The target was the flagellar export chaperone FliS from Armatimonas sp.

Target sequence: MVGSYARSQYQEMQVQTTPERLVVMLYDGAIFALERALGAMRQGDIKLQAASITKAEEIICHLMGTLNMSAGPIAYDLDKIYRGCLVSLLTAHTYDDISGVQEVAGALSNLREGWAEAERKLAIERLNPTASLVGASA

Starting minibinder sequence: ESLLLEAYRAYRKTGGDPEAAEQLKAAMRILLKAQFGDASDEKLAEVLDDWTDEQFAKVMMGLFPDEVEEDLKQ

Computed backbone of the complex, before any changes:
């Protein structure tokens, strides 16, 4: 119990780990894992390939499971992408399909750019008066 | 098929007609809320007001890579 309260307060004080920033960080983690998987596949490193694809799948499952489907029907477009990514990664691991992994990494990279731009602006909005004044004092 | 893809195609076809731009931004706000959660409509609208065609295209390329890539060649 004490550890849970301390961690919650610590997170609020340390880094403003907003939902938007967490999404970008998860995308970066998945993309990194997929790039590692591609390298492993090219080298024939089956163990690293499996571990790397599993890591990416875990992150994608998390992103998919946290979707707010009540936002509207367009949330379904994201759900379909994540499900398609998981199918592609399963196929790629089973049949050594490098192009499938590349397509997933590409799609996530493109979405990441949009999320990151939105996150950047939302973060600035939260800290705008204080963050700007602190920077200007230098 | 996809309301977001339809909105994007209308936006491109009309050269950014105000109604098409508003529909695309409204659709994009739903997309952002779906993944981000609690972000307010007002803040998301402010974010999207200054998005460029390239920024919209990147998100659309991530969601509909074959459809968007084909559209962009035209």
């Amino acid at each position: 119990m004490v550890g849970s309260y301390a961690r919650s307060q610590y997170q609020e004080m340390q880094v403003q780990t907003t939902p938007e920033r967490l999404v970008v960080m998860l995308y970066d983690g998945a993309i990194f894992a997929l790039e590692r998987a591609l390298g492993a596949m090219r080298q024939g490193d089956i163990k690293l390939q499996a571990a790397s694809i599993t890591k990416a799948e875990e992150i994608i499952c998390h992103l998919m499971g946290t979707l707010n489907m009540s936002a509207g029907p367009i949330a379904y477009d994201l759900d379909k992408i994540y499900r398609g990514c998981l199918v592609s990664l399963l196929t790629a691991h089973t049949y050594d399909d490098i192009s499938g992994v590349q397509e997933v990494a590409g799609a996530l990279s493109n979405l990441r750019e949009g999320w990151a731009e939105a996150e950047r602006k939302l973060a600035i909005e939260r800290l705008n008066p204080t963050a700007s004044l602190v920077g200007a004092s230098a | 098929e996809s309301l977001l893809l339809e909105a994007y195609r209308a936006y491109r076809k009309t050269g950014g007609d105000p109604e098409a731009a508003e529909q695309l931004k409204a659709a994009m706000r739903i997309l952002l809320k779906a993944q981000f959660g609690d972000a307010s409509d007002e803040k998301l609208a402010e974010v999207l007001d200054d998005w460029t065609d390239e920024q919209f295209a990147k998100v659309m390329m991530g969601l509909f890579p074959d459809e968007v890539e084909e559209d962009l060649k035209q």

All structures and binding outcomes described here were predicted by computer, and none was measured.

The first mutant carried E46A and L63I, and its predicted affinity was about that of the starting template. Ala46 removed a negative charge from beside target Glu125. In the binder's fourth helix, Ile63 kept leucine's contacts with target Ile81 and Leu111 but exchanged Leu78 for Asp77. Neither substitution was retained.

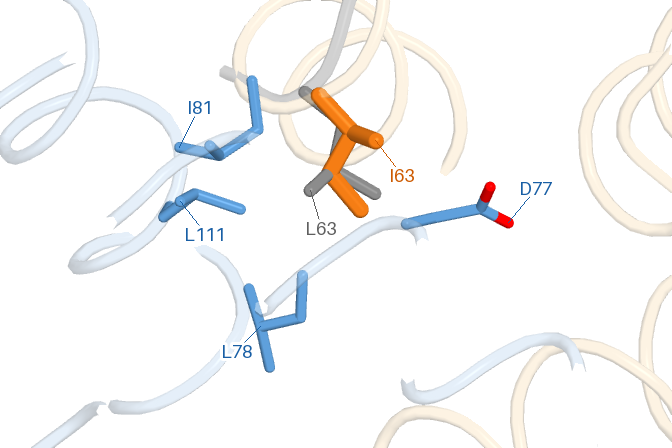
L63I is shown with target Asp77, Leu78, Ile81 and Leu111, with the old side chain gray, the new one orange and target residues blue. In every panel, a dashed line is a polar contact in that particular model; a bond that most other predictions lack is treated as absent in the text.

L3M with D50G left predicted affinity essentially unchanged. Met3 lost leucine's contact with target Ile74, and Gly50 gave up aspartate's salt bridge and packing with target Lys121. A new backbone hydrogen bond from binder Val47 to Lys121 may have compensated. The template was kept.

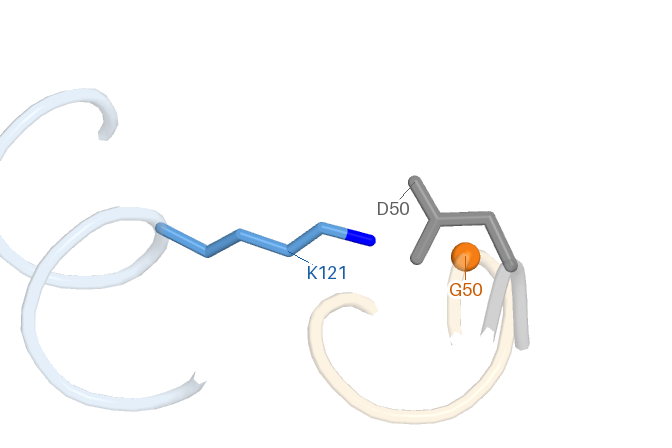
D50G is shown with target Lys121.

When M61H was combined with F64R, predicted affinity fell sharply. Binder Met61 had packed against target Asn110, which histidine only grazed. The loop residue Phe64 had rested on target Asp77, whereas arginine brought a positive charge near target Lys80. Binder Leu63 also lost target Leu78. Repulsion and poorer packing could both have contributed, and the pair was discarded.

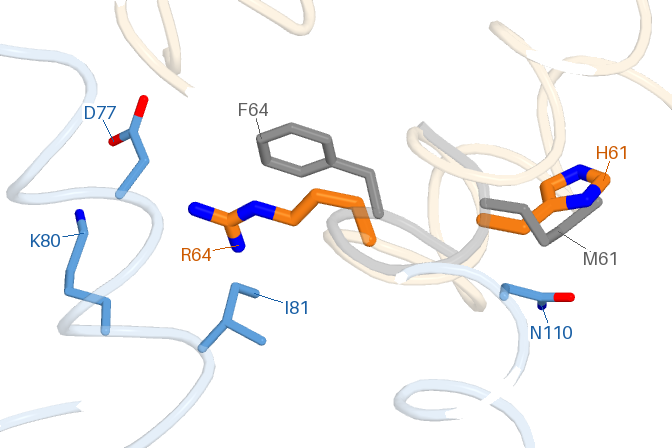
F64R and M61H are shown with target Asp77, Lys80, Ile81 and Asn110.

The single substitution K43E, in the binder's third helix, raised predicted affinity. Lysine had formed a salt bridge with target Glu125. Glutamate paired with target Arg126 instead and also packed against Leu122. With both charges on offer in this target helix, the acidic side chain probably did better because it combined an ion pair with nonpolar contact. This mutant became the template.

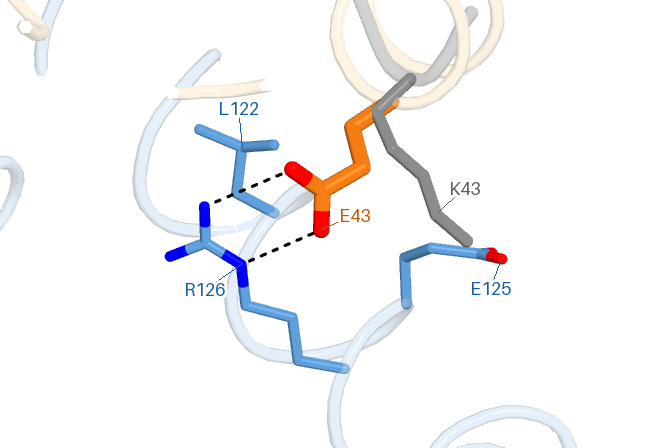
K43E is shown with target Leu122, Glu125 and Arg126.

S2K and I30V together produced a large fall in predicted affinity. Binder Ser2 had hydrogen-bonded to target Asp77, but lysine hardly reached that residue despite its complementary charge. Val30 kept isoleucine's contacts with target Ala71, Gly72 and Ile74. The lost hydrogen bond was the more visible defect, although neither substitution was tested alone. Both were dropped.

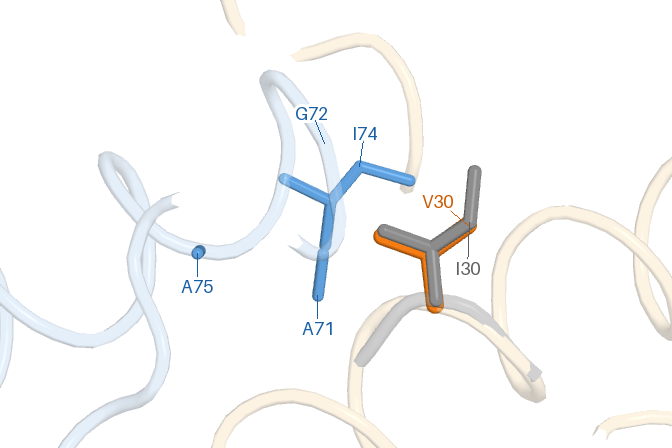
I30V is shown with target Ala71, Gly72, Ile74 and Ala75.

Predicted affinity fell for the mutant bearing L31V and W51F. Leu31, in the binder's second helix, had spanned target Ile74, Leu78 and Trp115, and the shorter valine reached only Trp115. Phe51 settled on target Ala118 and Lys121, where tryptophan had covered Gly114, and binder Gln35 lost Trp115. The smaller side chains may have filled this largely nonpolar surface less well, and the template stood.

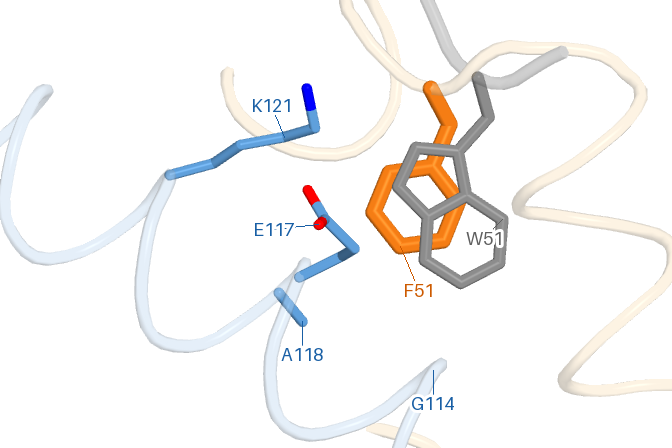
W51F is shown with target Gly114, Glu117, Ala118 and Lys121.

With D38Q and D66K, predicted affinity rose. Binder Asp38, in a loop, had made no persistent target contact, whereas the longer, neutral glutamine packed against target Pro19. Binder Gln35 also gained target Leu78. Position 66, in the fifth helix, stayed clear of the target with either residue. The added packing offered one explanation, but a contribution from the charge changes could not be excluded. Both substitutions entered the template.

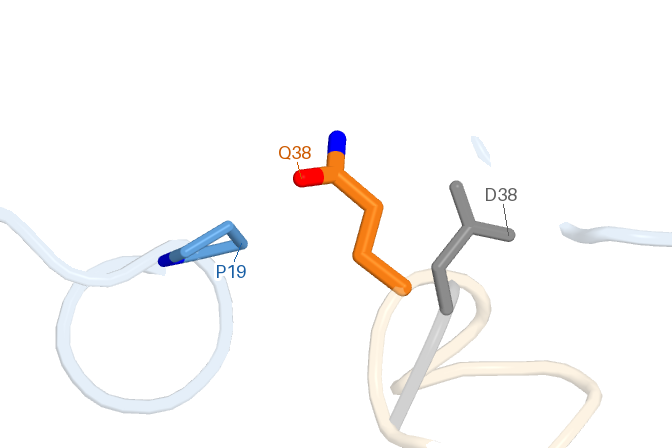
D38Q is shown with target Pro19.

The E22K and E42A mutant matched the template in predicted affinity and was not adopted. These positions in the binder's second and third helices had no lasting target contact before or after, so making the binder less negative there appeared to matter little.

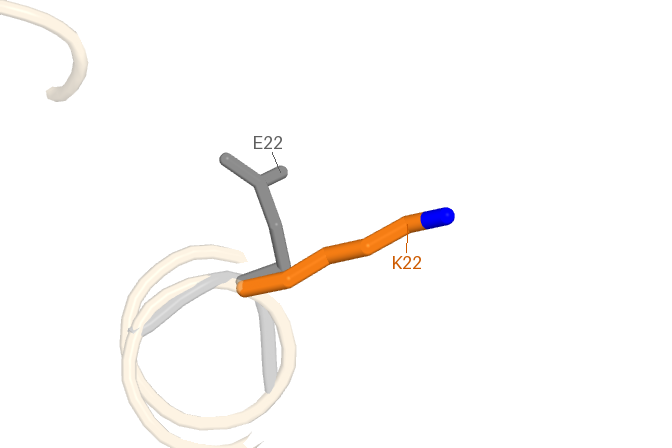
E22K is shown, with no target residue close enough to draw.

E46D alone made no appreciable difference to predicted affinity. Binder Glu46 had packed against target Glu125 despite their like charges, and the shorter aspartate lost the packing while remaining near that charge. The hydrogen bond from binder Gln55 to target Glu117 also disappeared, apparently at little cost. The template stayed as it was.

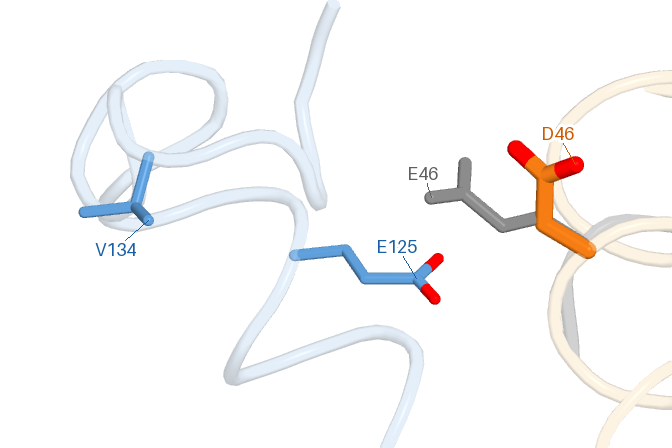
E46D is shown with target Glu125 and Val134.

Pairing E46D with F56M lowered predicted affinity. Asp46 again lay near target Glu125 without packing on it, and binder Leu31 lost target Trp115. Since E46D alone had been neutral, F56M was the likelier cause, although neither residue at position 56 made steady target contact. Replacing the aromatic ring might have disturbed the binder's own packing. The pair was rejected.

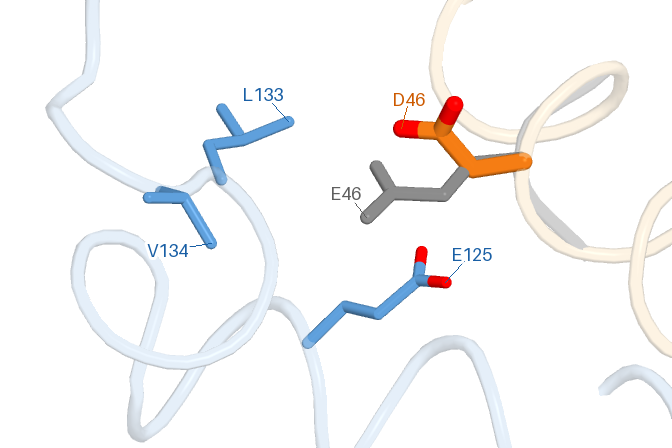
E46D is shown with target Glu125, Leu133 and Val134.

For E22K with E70A, predicted affinity held level, and the template was retained. Like position 22, position 70 in the binder's fifth helix engaged the target with neither its old nor its new side chain.

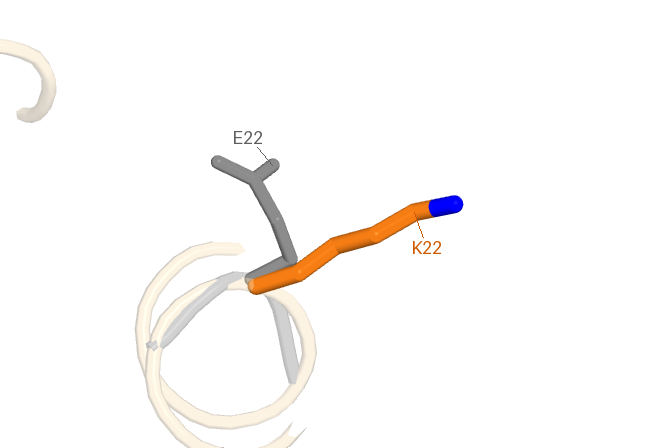
E22K is shown without target residues, as none lay close enough.

L44F, in the binder's third helix, caused predicted affinity to fall steeply. Leucine and phenylalanine both only brushed target Leu122, but contacts shifted elsewhere. Binder Leu32, Lys33 and Gln35 lost target Ala118, Ala71 and Trp115, respectively, while binder Ala39 gained Leu122 and Trp51 gained Glu117. The bulkier ring may have altered how the second helix sat on the target. It was not carried forward.

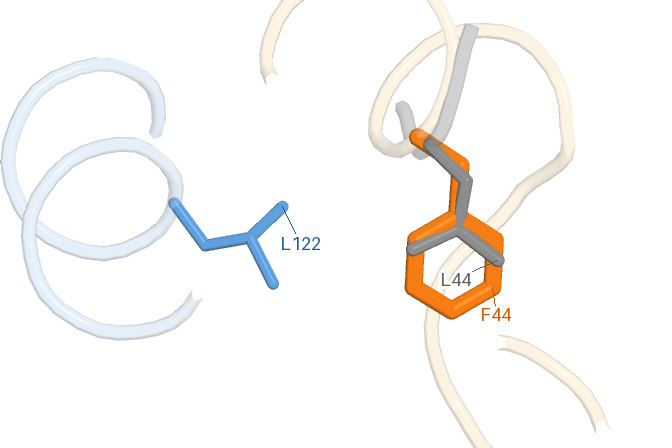
L44F is shown with target Leu122.

A mutant with E6A and A21L showed about the same predicted affinity as the template and was set aside. Neither position, in the binder's first and second helices, made steady contact with the target, even with the larger leucine at 21.

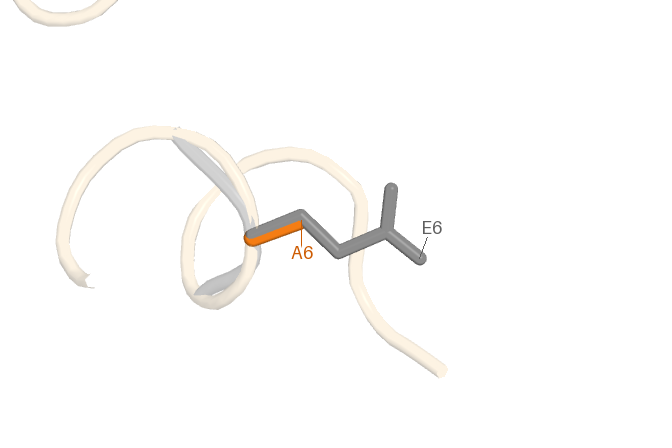
E6A is shown, with no target residue near enough to include.

Combining D41N with E46D had little effect on predicted affinity. Binder position 41 made no sustained target contact as either acid or amide. Asp46 behaved as it had alone, losing its packing on target Glu125, and the hydrogen bond between binder Gln55 and target Glu117 was again absent. Neither substitution was kept.

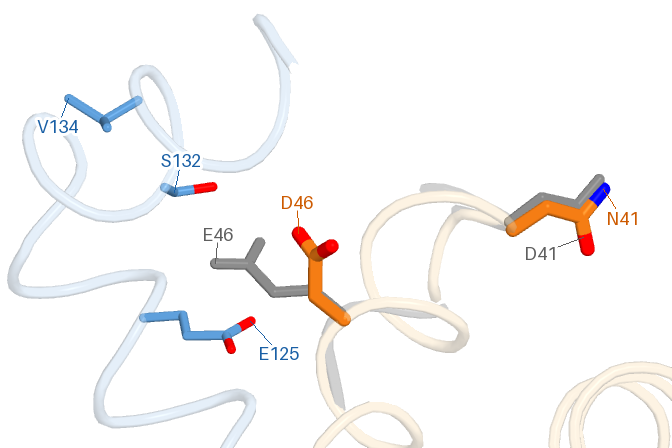
E46D and D41N are shown with target Glu125, Ser132 and Val134.

Predicted affinity was steady with I30T and K58H. Binder Thr30, β-branched like isoleucine, preserved the contacts with target Ala71, Gly72 and Ile74. His58 still packed on target Glu113 but lacked lysine's salt bridge. Tolerance of a smaller residue at 30 suggested, without proving, that S2K had driven the earlier fall with I30V. The template was unchanged.

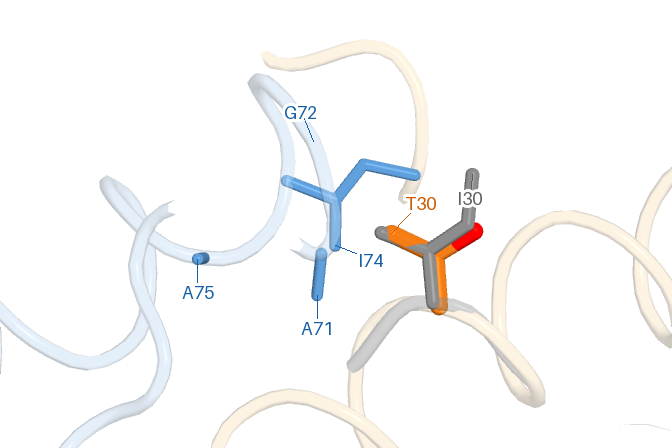
I30T is shown with target Ala71, Gly72, Ile74 and Ala75.

L4I together with F64Y neither raised nor lowered predicted affinity appreciably. Binder Ile4 packed on target Ile74 as leucine had. Tyr64 retained the ring contact with target Asp77 and added a hydrogen bond to it. However, binder Leu63 lost target Leu78 and Ile81, and binder Gln35 lost Leu78, which may have offset the new bond. The pair was not adopted.

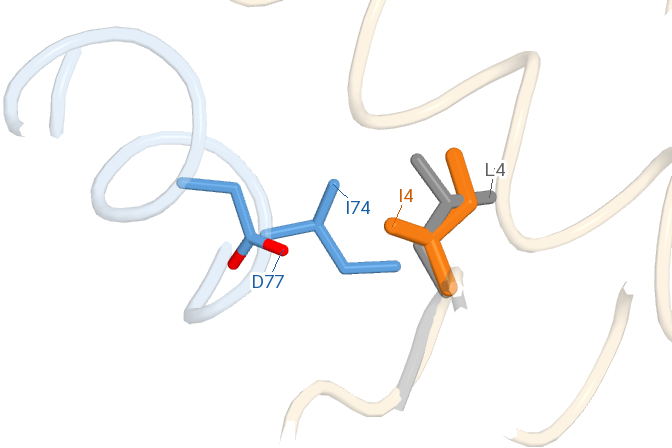
L4I is shown with target Ile74 and Asp77.

Introducing L31R and Q38E brought a large drop in predicted affinity. Binder Arg31 formed a salt bridge with target Asp77 in place of leucine's packing on Ile74, Leu78 and Trp115. Binder Leu3 and Leu4 also lost Ile74, and Ile30 lost target Ala71. Glu38 only skimmed target Pro19, where glutamine had packed. An ion pair was probably a poor exchange for this nonpolar cluster, though the effect of Q38E could not be separated. Both were rejected.

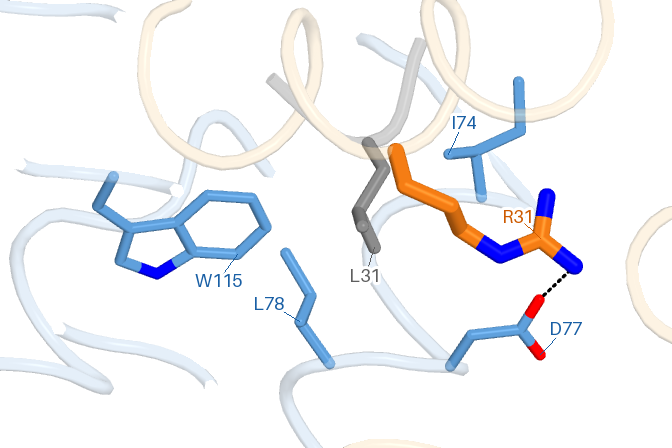
L31R is shown with target Ile74, Asp77, Leu78 and Trp115.

With L72E, predicted affinity stayed about the same. Neither leucine nor glutamate at this position in the binder's fifth helix contacted the target consistently, and the template was kept.

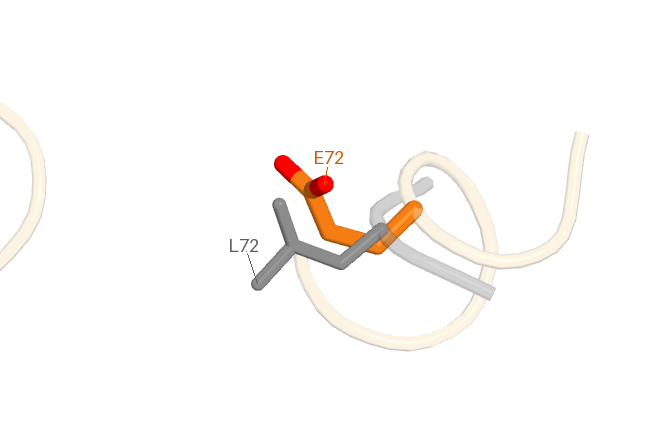
L72E is shown, with no target residue within drawing range.

The combination of E46D and Q55I gave a rise in predicted affinity. Binder Asp46 again lost its packing on target Glu125 while staying near its charge. In the fourth helix, Gln55 had packed against and hydrogen-bonded to target Glu117, whereas isoleucine only grazed Glu113 and Gly114. Binder Leu31, Leu32 and Gln35 lost target Trp115, Ala118 and Leu78, respectively. The neutral result for E46D alone pointed to Q55I, by itself or in combination, but the contacts did not explain the gain. Both substitutions were retained.

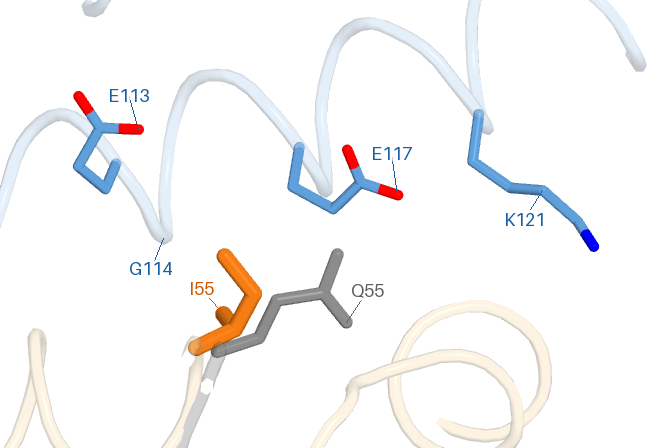
Q55I is shown with target Glu113, Gly114, Glu117 and Lys121.

This mutant was the best design overall. It carried D38Q, K43E, E46D, Q55I and D66K, its modelled interface was confident, and its predicted affinity was far above that of the starting design.

Final sequence: ESLLLEAYRAYRKTGGDPEAAEQLKAAMRILLKAQFGQASDEELADVLDDWTDEIFAKVMMGLFPKEVEEDLKQ

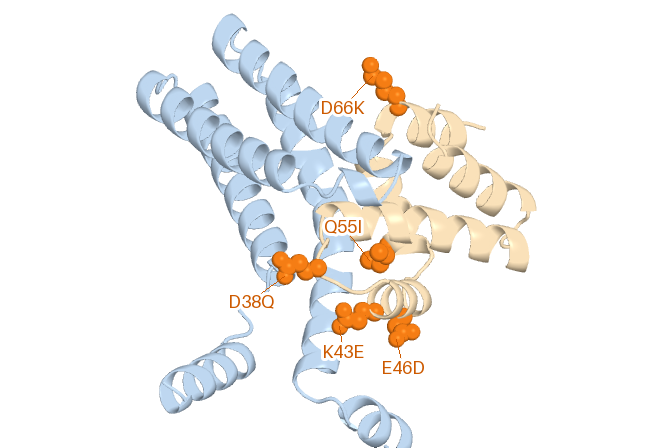
The final complex is shown with the target pale blue, the binder pale orange and side chains that differ from the start as orange spheres.

Overall, the predictions favored a binder that covered the target's nonpolar surface with its second helix and the following loop. Binder Ile30 and Leu31 joined Leu3 and Leu4 around target Ile74, while Leu32 and Phe36 lay on Trp115, with Phe36 and Val47 also covering Ala118 and Leu122. Binder Gln35 combined packing with hydrogen bonds to target Thr66, Tyr82 and the backbone of target Leu63, and binder Ala34 made a backbone hydrogen bond with target Asn68. Positions 32 to 36 and 47 were never varied, so their importance was inferred from contacts alone.

Around this core, the predictions favored glutamate at binder position 43, reaching target Arg126 and Leu122. With less certainty, they favored glutamine at 38 paired with lysine at 66, and isoleucine at 55 paired with aspartate at 46. Serine at 2 and an aromatic ring at 64 appeared to suit target Asp77, and an aliphatic residue at 63 suited target Leu111. The salt bridges from binder positions 50 and 58 seemed dispensable, and most substitutions away from the interface changed little.

The clearest single substitution to avoid was phenylalanine at binder position 44. Predicted affinity also fell in double mutants that shortened or charged Leu31, replaced Phe56, or put a basic residue at position 2 or 64, even though the acidic target Asp77 lay close to those last two positions.